The target is a bacterial methylated-DNA--protein-cysteine methyltransferase, an enzyme that repairs alkylated DNA by moving the alkyl group onto one of its own cysteines. Every structure and every binding outcome described here is computed, not measured in an experiment.

Target sequence: MTSVTEVLIESRMETPIGLMIVLSDREGVLRALDWEDHEDRLHRLLRRQYPVPAVLRTGAMPDDIHKAMKRYFDGDLTAIDVLPVRTGGTAFQHRVWEGLRRIPAGETRSYGALADAIGHPAAVRAVGAANGANPIGIVVPCHRVIGANGSLTGYGGGLARKQWLLAHERRP

Starting binder: MRMSAKERYEAAERAFERLVAEVFEAAREANGNDDEDDDEAVIYSLTDEQFDLIDRAEVIMFRAWRAFEEAERRQ

This is the structural model for those sequences.
Amino acid sequence: MTSVTEVLIESRMETPIGLMIVLSDREGVLRALDWEDHEDRLHRLLRRQYPVPAVLRTGAMPDDIHKAMKRYFDGDLTAIDVLPVRTGGTAFQHRVWEGLRRIPAGETRSYGALADAIGHPAAVRAVGAANGANPIGIVVPCHRVIGANGSLTGYGGGLARKQWLLAHERRP
Amino acid sequence: MRMSAKERYEAAERAFERLVAEVFEAAREANGNDDEDDDEAVIYSLTDEQFDLIDRAEVIMFRAWRAFEEAERRQ
Repeated sequence: MTSVTEVLIESRMETPIGLMIVLSDREGVLRALDWEDHEDRLHRLLRRQYPVPAVLRTGAMPDDIHKAMKRYFDGDLTAIDVLPVRTGGTAFQHRVWEGLRRIPAGETRSYGALADAIGHPAAVRAVGAANGANPIGIVVPCHRVIGANGSLTGYGGGLARKQWLLAHERRP
Repeated sequence: MRMSAKERYEAAERAFERLVAEVFEAAREANGNDDEDDDEAVIYSLTDEQFDLIDRAEVIMFRAWRAFEEAERRQ
């Protein structure tokens, strides 16, 4: 087995909350989702995920990703649930991100509740750190985790985006 | 040592969370954020070095978790 340099295709899409950046692999699988005004964060997360730096190319967004994201922003909140994702990261991070995908749109969880749900009830801060290291915003819904007091004090894409996403998902 | 797989995991989980709490405290002090309840803001200020510390500790905890999980399955 040889180490393979990942080739990721960068594409962009206008949304109600800004210019969204998507990275997909050669198979069209979603690898990252972030924002034009947070590109430094996106690149930092990529450096942490790929021991050999990924090669980035500009290209078309895969049709399934584009259609699902458009449907999501148009109010079809579950359209993104079927999107396959693939990430680097640690086994613990993967467990947290899988747990995030089980939180339905319109619901939120505390960090403690998420830690409980994934079988690591004492690791609340570590779950928070893994939540913050999430490379795939929205589709891996780190915005659905809030502080135990209901606070929305942080989100990798900015607090305004978190507030918008949560309000968008509460719509009947 | 005669600790069960469960006891080894529980000890590793506590050690992991203690280390992460120390990392959070250091980040809070460096950034001037003294709100103890604002861990969410701290999450988004962690440096690459701080994430590396957490990632290394996580490997130890998760290895103990898998051993515990396997022991439970064999019962």

The starting design is a minibinder of three helices. Its long first helix lies along the target's H120 loop and the helix that begins near V124. Y9 and E13 meet H120, F16 reaches F92, A123 and A126, and E17 pairs with R125. The short second helix faces Y111 and the T153–G156 loop through E40, I43 and Y44. The third helix opens with acids, D48, D52 and D55, set against the target's R44, R47 and R48, and ends with F62 and W65 near R95. The modelled surface is therefore mixed: basic patches, a few exposed aromatics, and stretches of alanine and glycine where side chains can sit close.

## Candidate 1: F51->Y

F51, on helix 3, rests against the target's R48 and A129. The swap keeps the ring and adds a hydroxyl.

Were the binder to take on F51->Y, the expected result would be an improvement in binding. It becomes the incumbent. Y51 keeps both neighbors, reaches A133 and hydrogen-bonds to the backbone of A129. The likely reason is that the hydroxyl finds a polar partner while the ring stays in place.

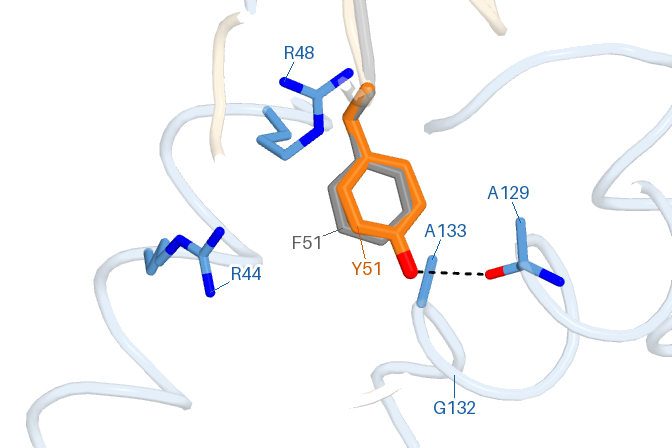
Close-up of F51->Y, old side chain gray and new one orange, with target residues including R48, A129 and A133 in blue. Throughout, dashed lines are the polar contacts of just the one model drawn; the discussion ignores those that don't recur across predictions.

## Candidate 2: E13->D, F62->D, W65->Y

E13, on helix 1, touches H120, P121 and A122 and hydrogen-bonds to the backbone of A122. On helix 3, F62 lies against A91, F92 and R95, while W65 covers R95 and H120.

Entry — E13->D, F62->D and W65->Y, binder against the target: a predicted improvement on the incumbent. All three carry forward. D13 now hydrogen-bonds to H120, D62 forms a salt bridge with R95, and Y65 keeps the tryptophan's neighbors. Placing a negative charge beside R95 probably helps, but the swaps came together and none can claim the gain.

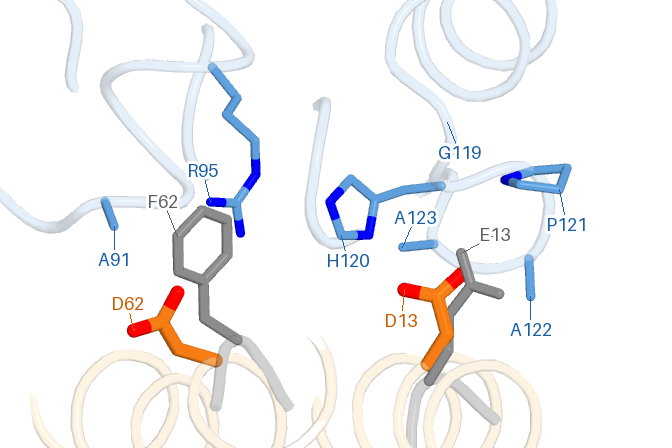
Close-up of E13->D and F62->D, with target residues including R95, H120 and A122.

## Candidate 3: A5->P, E40->D, I60->V

A5 and I60 have no lasting contact with the target. E40, on helix 2, hydrogen-bonds to Y111 and T153, lies against G154, and pairs with K162. Its swap shortens the side chain but keeps the charge.

With A5->P, E40->D and I60->V, binding is predicted to hold steady versus the incumbent, which stays as it was. D40 keeps the hydrogen bonds to Y111 and T153 and adds one to the backbone of G154, but loses K162. D38 also drops its hydrogen bond to T153. Perhaps the retained acid makes up for what the shorter reach gives away.

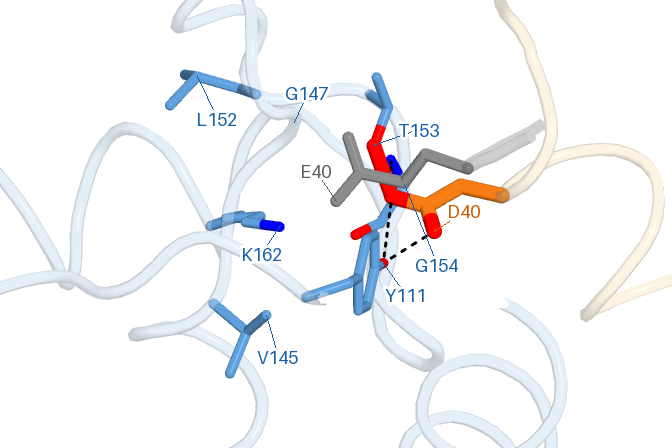
Close-up of E40->D, with target residues including Y111, T153, G154 and K162.

## Candidate 4: E40->R

The same position, now on its own: E40, with its hydrogen bonds to Y111 and T153 and its salt bridge to K162, becomes a long, positively charged arginine.

The way I see it, E40->R is a loss for predicted binding, and the incumbent stands. R40 still lies against Y111 and T153, but the hydrogen bonds and the K162 pairing are gone, as is D38's bond to T153. The likely problem is charge: an acid that suited K162 has been replaced by a base.

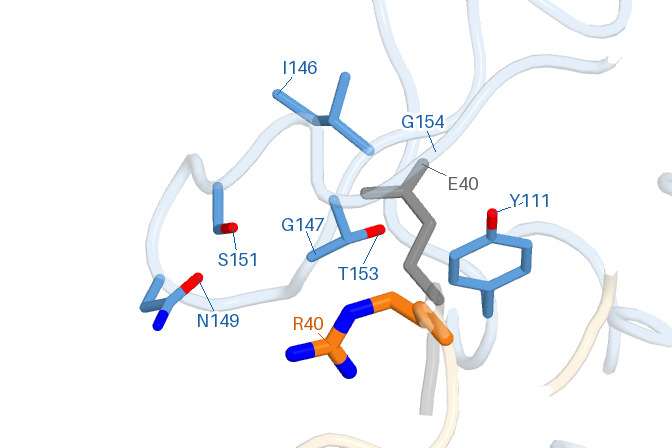
Close-up of E40->R, with target residues including Y111, T153 and G154.

## Candidate 5: Y9->F, E40->D

Y9, on helix 1, stacks against H120 and hydrogen-bonds both to it and to the backbone of G119. The swap removes its hydroxyl. E40->D returns from candidate 3, this time without the changes at 5 and 60.

Versus the incumbent, the Y9->F, E40->D variant is probably the stronger binder, on these predictions, and it takes over. Yet F9 keeps only the contact with H120, D40 touches Y111 and T153 without hydrogen bonds, and D38 again lets go of T153. The listed contacts don't explain the gain. Since E40->D made no difference in its earlier company, Y9->F is the likelier contributor, though no variant isolates it.

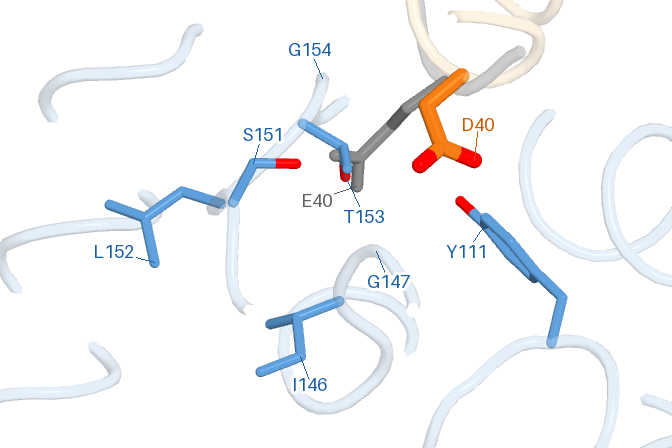
Close-up of E40->D, with target residues including Y111, T153 and G154.

## Candidate 6: A5->P

A5 sits near the start of helix 1, away from the target. Here its swap to proline is tried alone.

Were the binder to take on A5->P, the predicted result would be no change in binding. The incumbent remains. P5 touches nothing on the target either. D48 loses its salt bridge with R47 in this model, a distant shift that the swap doesn't obviously explain.

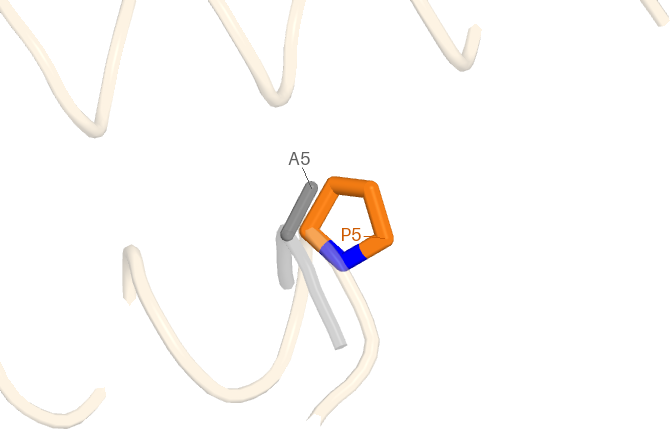
Close-up of A5->P, with no target residue near enough to be drawn.

## Candidate 7: D13->Y, E58->S

D13 hydrogen-bonds to H120 and to the backbone of A122. E58, on helix 3, lies against F92 and hydrogen-bonds to its backbone. One swap brings in a large aromatic; the other trims an acid to a small polar residue.

Entry — D13->Y and E58->S, binder against the target: a predicted regression from the incumbent, which is kept. Y13 touches only H120, and S58 only F92. F9 loses H120, and E17 loses its contacts with V124. A bulky ring at 13 may crowd its neighbors, but the pair was tested together.

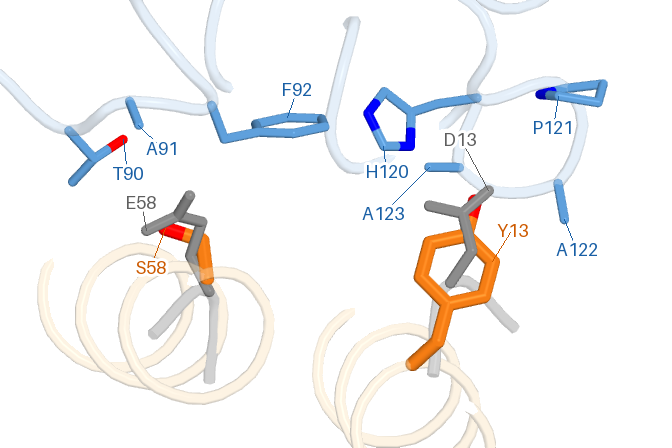
Close-up of D13->Y and E58->S, with target residues including F92, H120 and A122.

## Candidate 8: F9->N, L46->F, M61->H

F9 rests on H120. L46, in the loop before helix 3, meets R44 through a backbone hydrogen bond. M61, on helix 3, lies against F92 and H120.

With F9->N, L46->F and M61->H, binding is predicted to deteriorate versus the incumbent, so none is adopted. N9 makes only marginal contact with G119, F46 only grazes A129, and H61 keeps M61's neighbors. E17 loses its salt bridge with R125. Replacing a greasy ring at 9 with a polar amide plausibly hurts, but the share of blame is unknown.

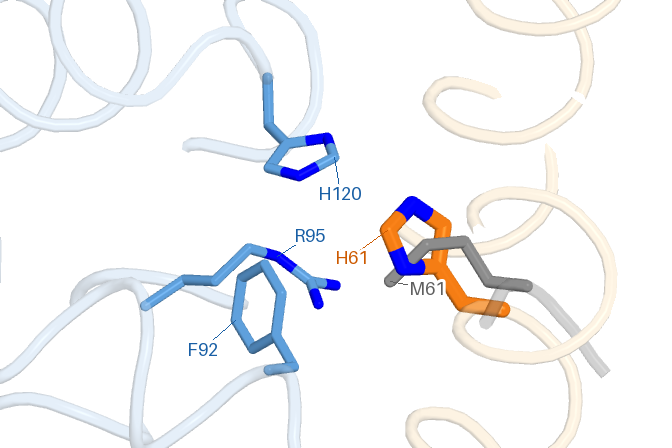
Close-up of M61->H, with target residues F92, R95 and H120.

## Candidate 9: R56->A

R56 is on helix 3 but has no lasting contact with the target. The swap removes its charge and most of its length.

The way I see it, R56->A is a non-event for predicted binding, and the incumbent is unchanged. A56 makes no target contact either, which fits a position outside the interface.

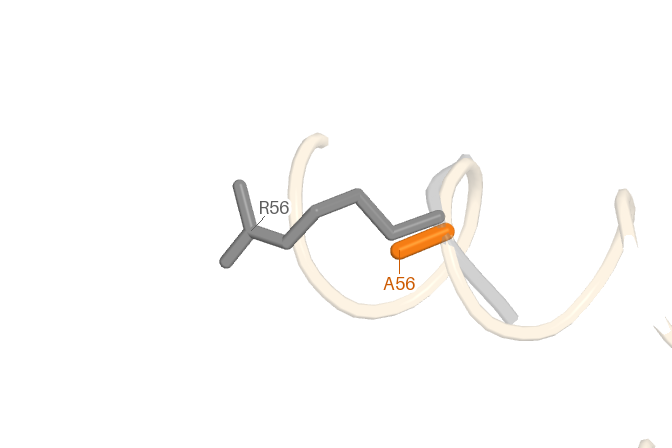
Close-up of R56->A, with no target residue near enough to be drawn.

## Candidate 10: F9->Y, Y51->W, Y65->L

This restores the starting tyrosine at 9, puts a larger aromatic at 51 and removes the ring at 65. F9 touches H120; Y51 covers R48, A129 and A133 and bonds to the backbone of A129; Y65 spans R95 and H120.

Versus the incumbent, the F9->Y, Y51->W, Y65->L variant is probably much the weaker binder, by prediction, and it is dropped. Y9 recovers its hydrogen bonds to H120 and the G119 backbone. W51 keeps its neighbors but loses its hydrogen bond, and L65 no longer reaches H120. L46 and D48 also lose bonds to R44. The tryptophan's bulk may disturb that corner, though the three swaps can't be separated.

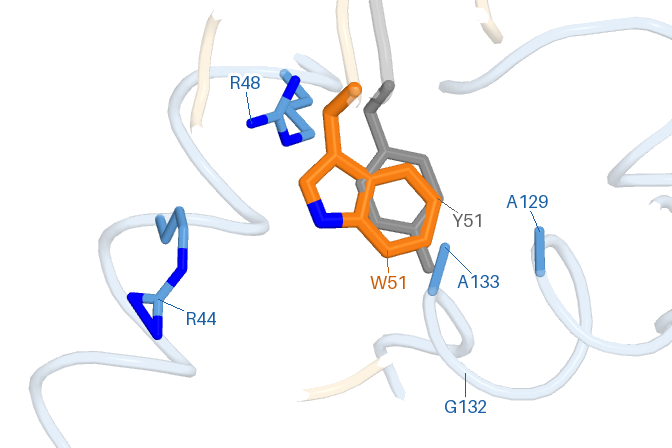
Close-up of Y51->W, with target residues including R44, R48, A129 and A133.

## Candidate 11: F24->L, E58->R

F24, on helix 1, covers R125 and A129. E58 again faces F92. The swaps replace a ring with a branched aliphatic chain and an acid with a long base.

Were the binder to take on F24->L and E58->R, the predicted result would be a large loss of binding. The incumbent holds. The model doesn't settle on a reliable placement, so there are no new contacts to interpret. One possibility is that R58 brings positive charge too near the target's R95.

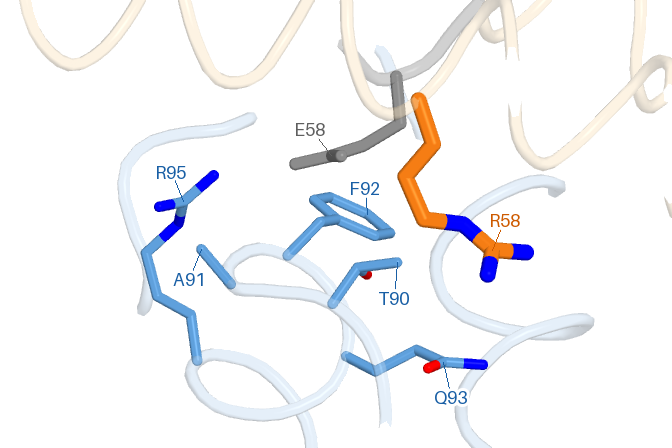
Close-up of E58->R, with target residues including T90, F92 and R95.

## Candidate 12: F9->M, D62->L

F9 lies on H120, and D62 pairs with R95. Both positions receive flexible or branched greasy side chains.

Entry — F9->M and D62->L, binder against the target: a predicted regression from the incumbent, which stays. M9 loses the target altogether, and L62 touches A91 instead of pairing with R95. Y65 gains hydrogen bonds to H120 and the G119 backbone, evidently without making up the difference. Losing the charge pair is a plausible cause, but F9->M is confounded with it.

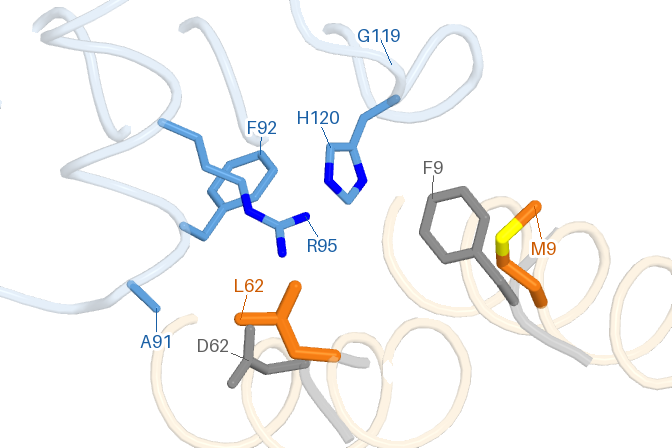
Close-up of F9->M and D62->L, with target residues including A91, R95 and H120.

## Candidate 13: L46->Q

L46's one steady contact is its backbone hydrogen bond to R44. The swap changes only the side chain, from greasy to polar.

With L46->Q, binding is predicted to deteriorate sharply versus the incumbent, which is retained. Q46 just brushes A129, and the bond to R44 disappears. D48 loses its salt bridge with R44, and Y51 loses A129. Perhaps the greasy side chain helps hold this loop in shape, and a polar one does not.

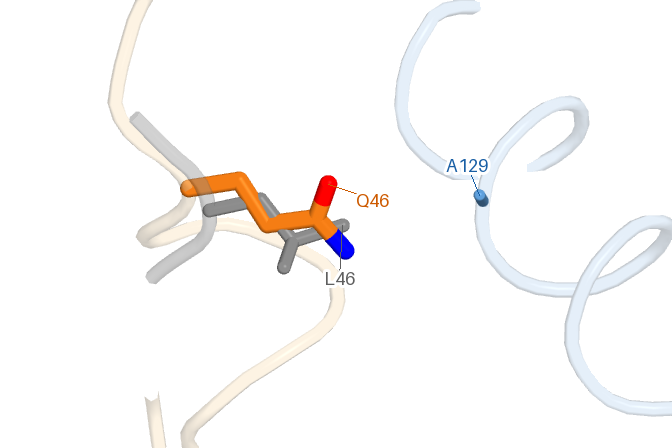
Close-up of L46->Q, with target residue A129.

## Candidate 14: A21->R, Y51->N

A21, on helix 1, sits against R125. Y51 holds R48, A129 and A133. One swap adds a long base; the other replaces the ring with a short amide.

The way I see it, A21->R with Y51->N is a loss for predicted binding, and neither is kept. R21 places like charge beside R125. N51 keeps R48 but gives up A129 and A133, and the bonds from L46 and D48 to R44 go too. Charge repulsion and the lost ring are both reasonable suspects.

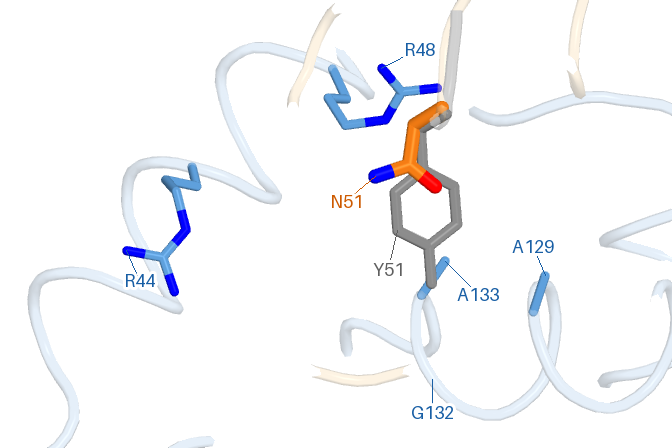
Close-up of Y51->N, with target residues including R48, A129 and A133.

## Candidate 15: E58->A

E58 lies against F92 and hydrogen-bonds to its backbone. Alanine removes both the charge and the reach.

Versus the incumbent, the E58->A variant is probably the stronger binder, again by prediction, and it becomes the new incumbent. A58 has only light contact with T90 and F92, while F16 gains A123. A likely reading is that an acid beside F92 costs more than its one hydrogen bond returns.

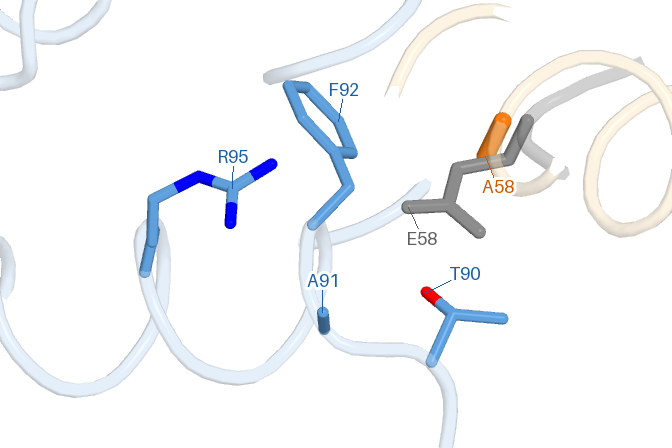
Close-up of E58->A, with target residues T90, A91, F92 and R95.

## Candidate 16: F16->Y, A58->Q

F16, on helix 1, touches F92, A123 and A126. A58 is the small residue just installed. Both swaps add polar groups.

Were the binder to take on F16->Y and A58->Q, the predicted result would be a large loss of binding. The incumbent stays. Y16 keeps only A126, while Q58 leans on F92. D13 loses A122, and D40 loses G154. A hydroxyl may be unwelcome in F16's greasy surroundings, but Q58 could share the blame.

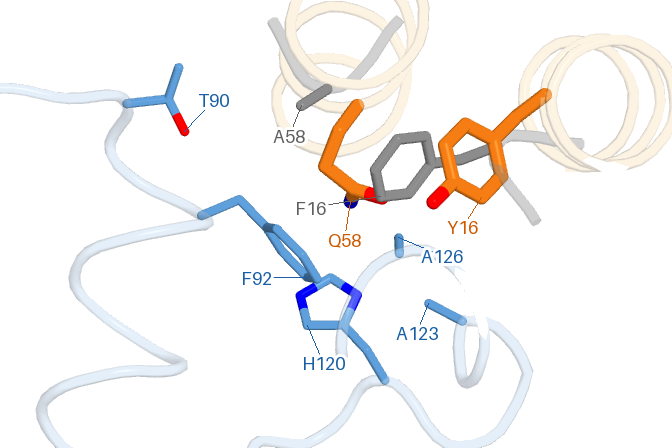
Close-up of F16->Y and A58->Q, with target residues including F92, A123 and A126.

## Candidate 17: F68->Y

F68 lies near the end of helix 3, without lasting target contact. The swap adds a hydroxyl.

Entry — F68->Y, binder against the target: no predicted change from the incumbent, which is kept. Y68 doesn't reach the target either. D13 loses its close contact with A122, with no visible effect on the outcome.

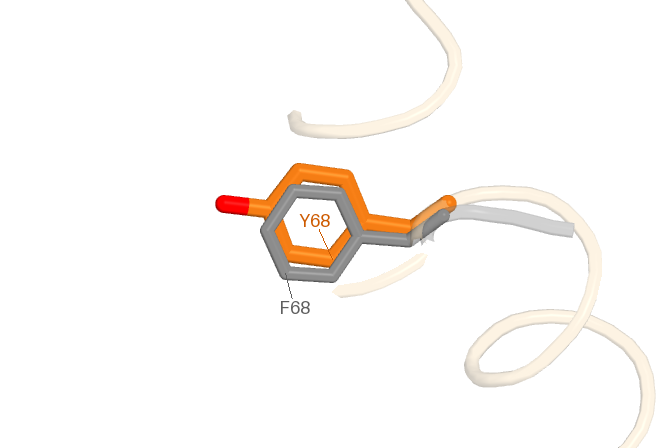
Close-up of F68->Y, with no target residue near enough to be drawn.

## Candidate 18: Y44->L

Y44, on helix 2, spreads over G132, G154, Y155 and G156. Leucine is still greasy but has no ring.

With Y44->L, binding is predicted to deteriorate sharply versus the incumbent, and the swap is rejected. L44 touches only G154. D13 loses A122, and L46 loses its bond to R44. The broad ring probably covers this glycine-rich surface in a way leucine can't.

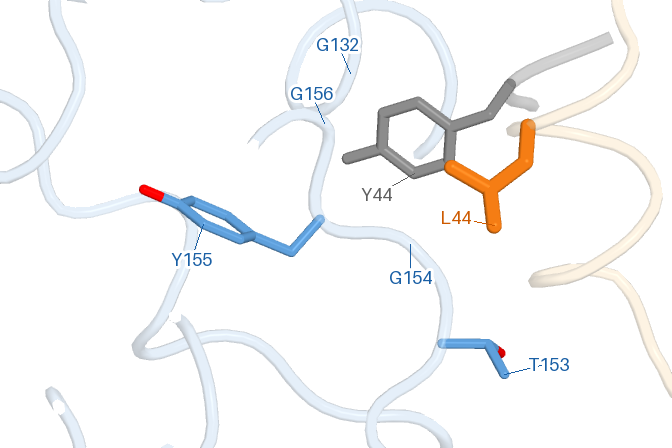
Close-up of Y44->L, with target residues including G132, G154, Y155 and G156.

## The design that stands

The overall best is candidate 15, which carries Y9->F, E13->D, E40->D, F51->Y, E58->A, F62->D and W65->Y. It is predicted to bind far better than the starting design.

Final binder: MRMSAKERFEAADRAFERLVAEVFEAAREANGNDDEDDDDAVIYSLTDEQYDLIDRAAVIMDRAYRAFEEAERRQ

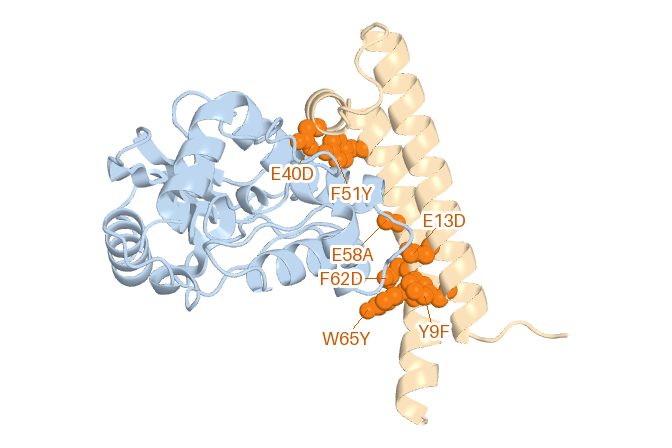
The whole final complex, target pale blue and binder pale orange, with side chains that differ from the start as orange spheres.

## What this target wants from a binder

The predictions favor aromatics where the target offers small residues. Y44 over the glycines is the clearest case, since leucine alone costs a great deal. At 51, tyrosine beats phenylalanine in a direct test; tryptophan and asparagine appear only in losing combinations. F16 and F24 look worth keeping, though their replacements were never tested alone.

Acids suit the basic patches. In the final model E17 and D39 pair with R125, D48 with R44 and R48, D52 and D55 with R48, and D62 with R95. At 40, aspartate and glutamate both serve, while arginine alone weakens predicted binding. Extra positive charge near R125 or R95 is best avoided, though those warnings come from paired swaps.

Acid is not welcome everywhere. Beside F92, position 58 favors small, uncharged alanine over glutamate; serine, glutamine and arginine there appear only in losing combinations. Near H120, the predictions lean toward phenylalanine at 9, aspartate at 13 and tyrosine at 65, all with less certainty because each arrived with other swaps.

Finally, keep L46. Its side chain does little at the target, yet glutamine there is predicted to be costly. Positions 5, 56 and 68, by contrast, appear free to vary in the swaps tried, and so are better used for other needs than for affinity.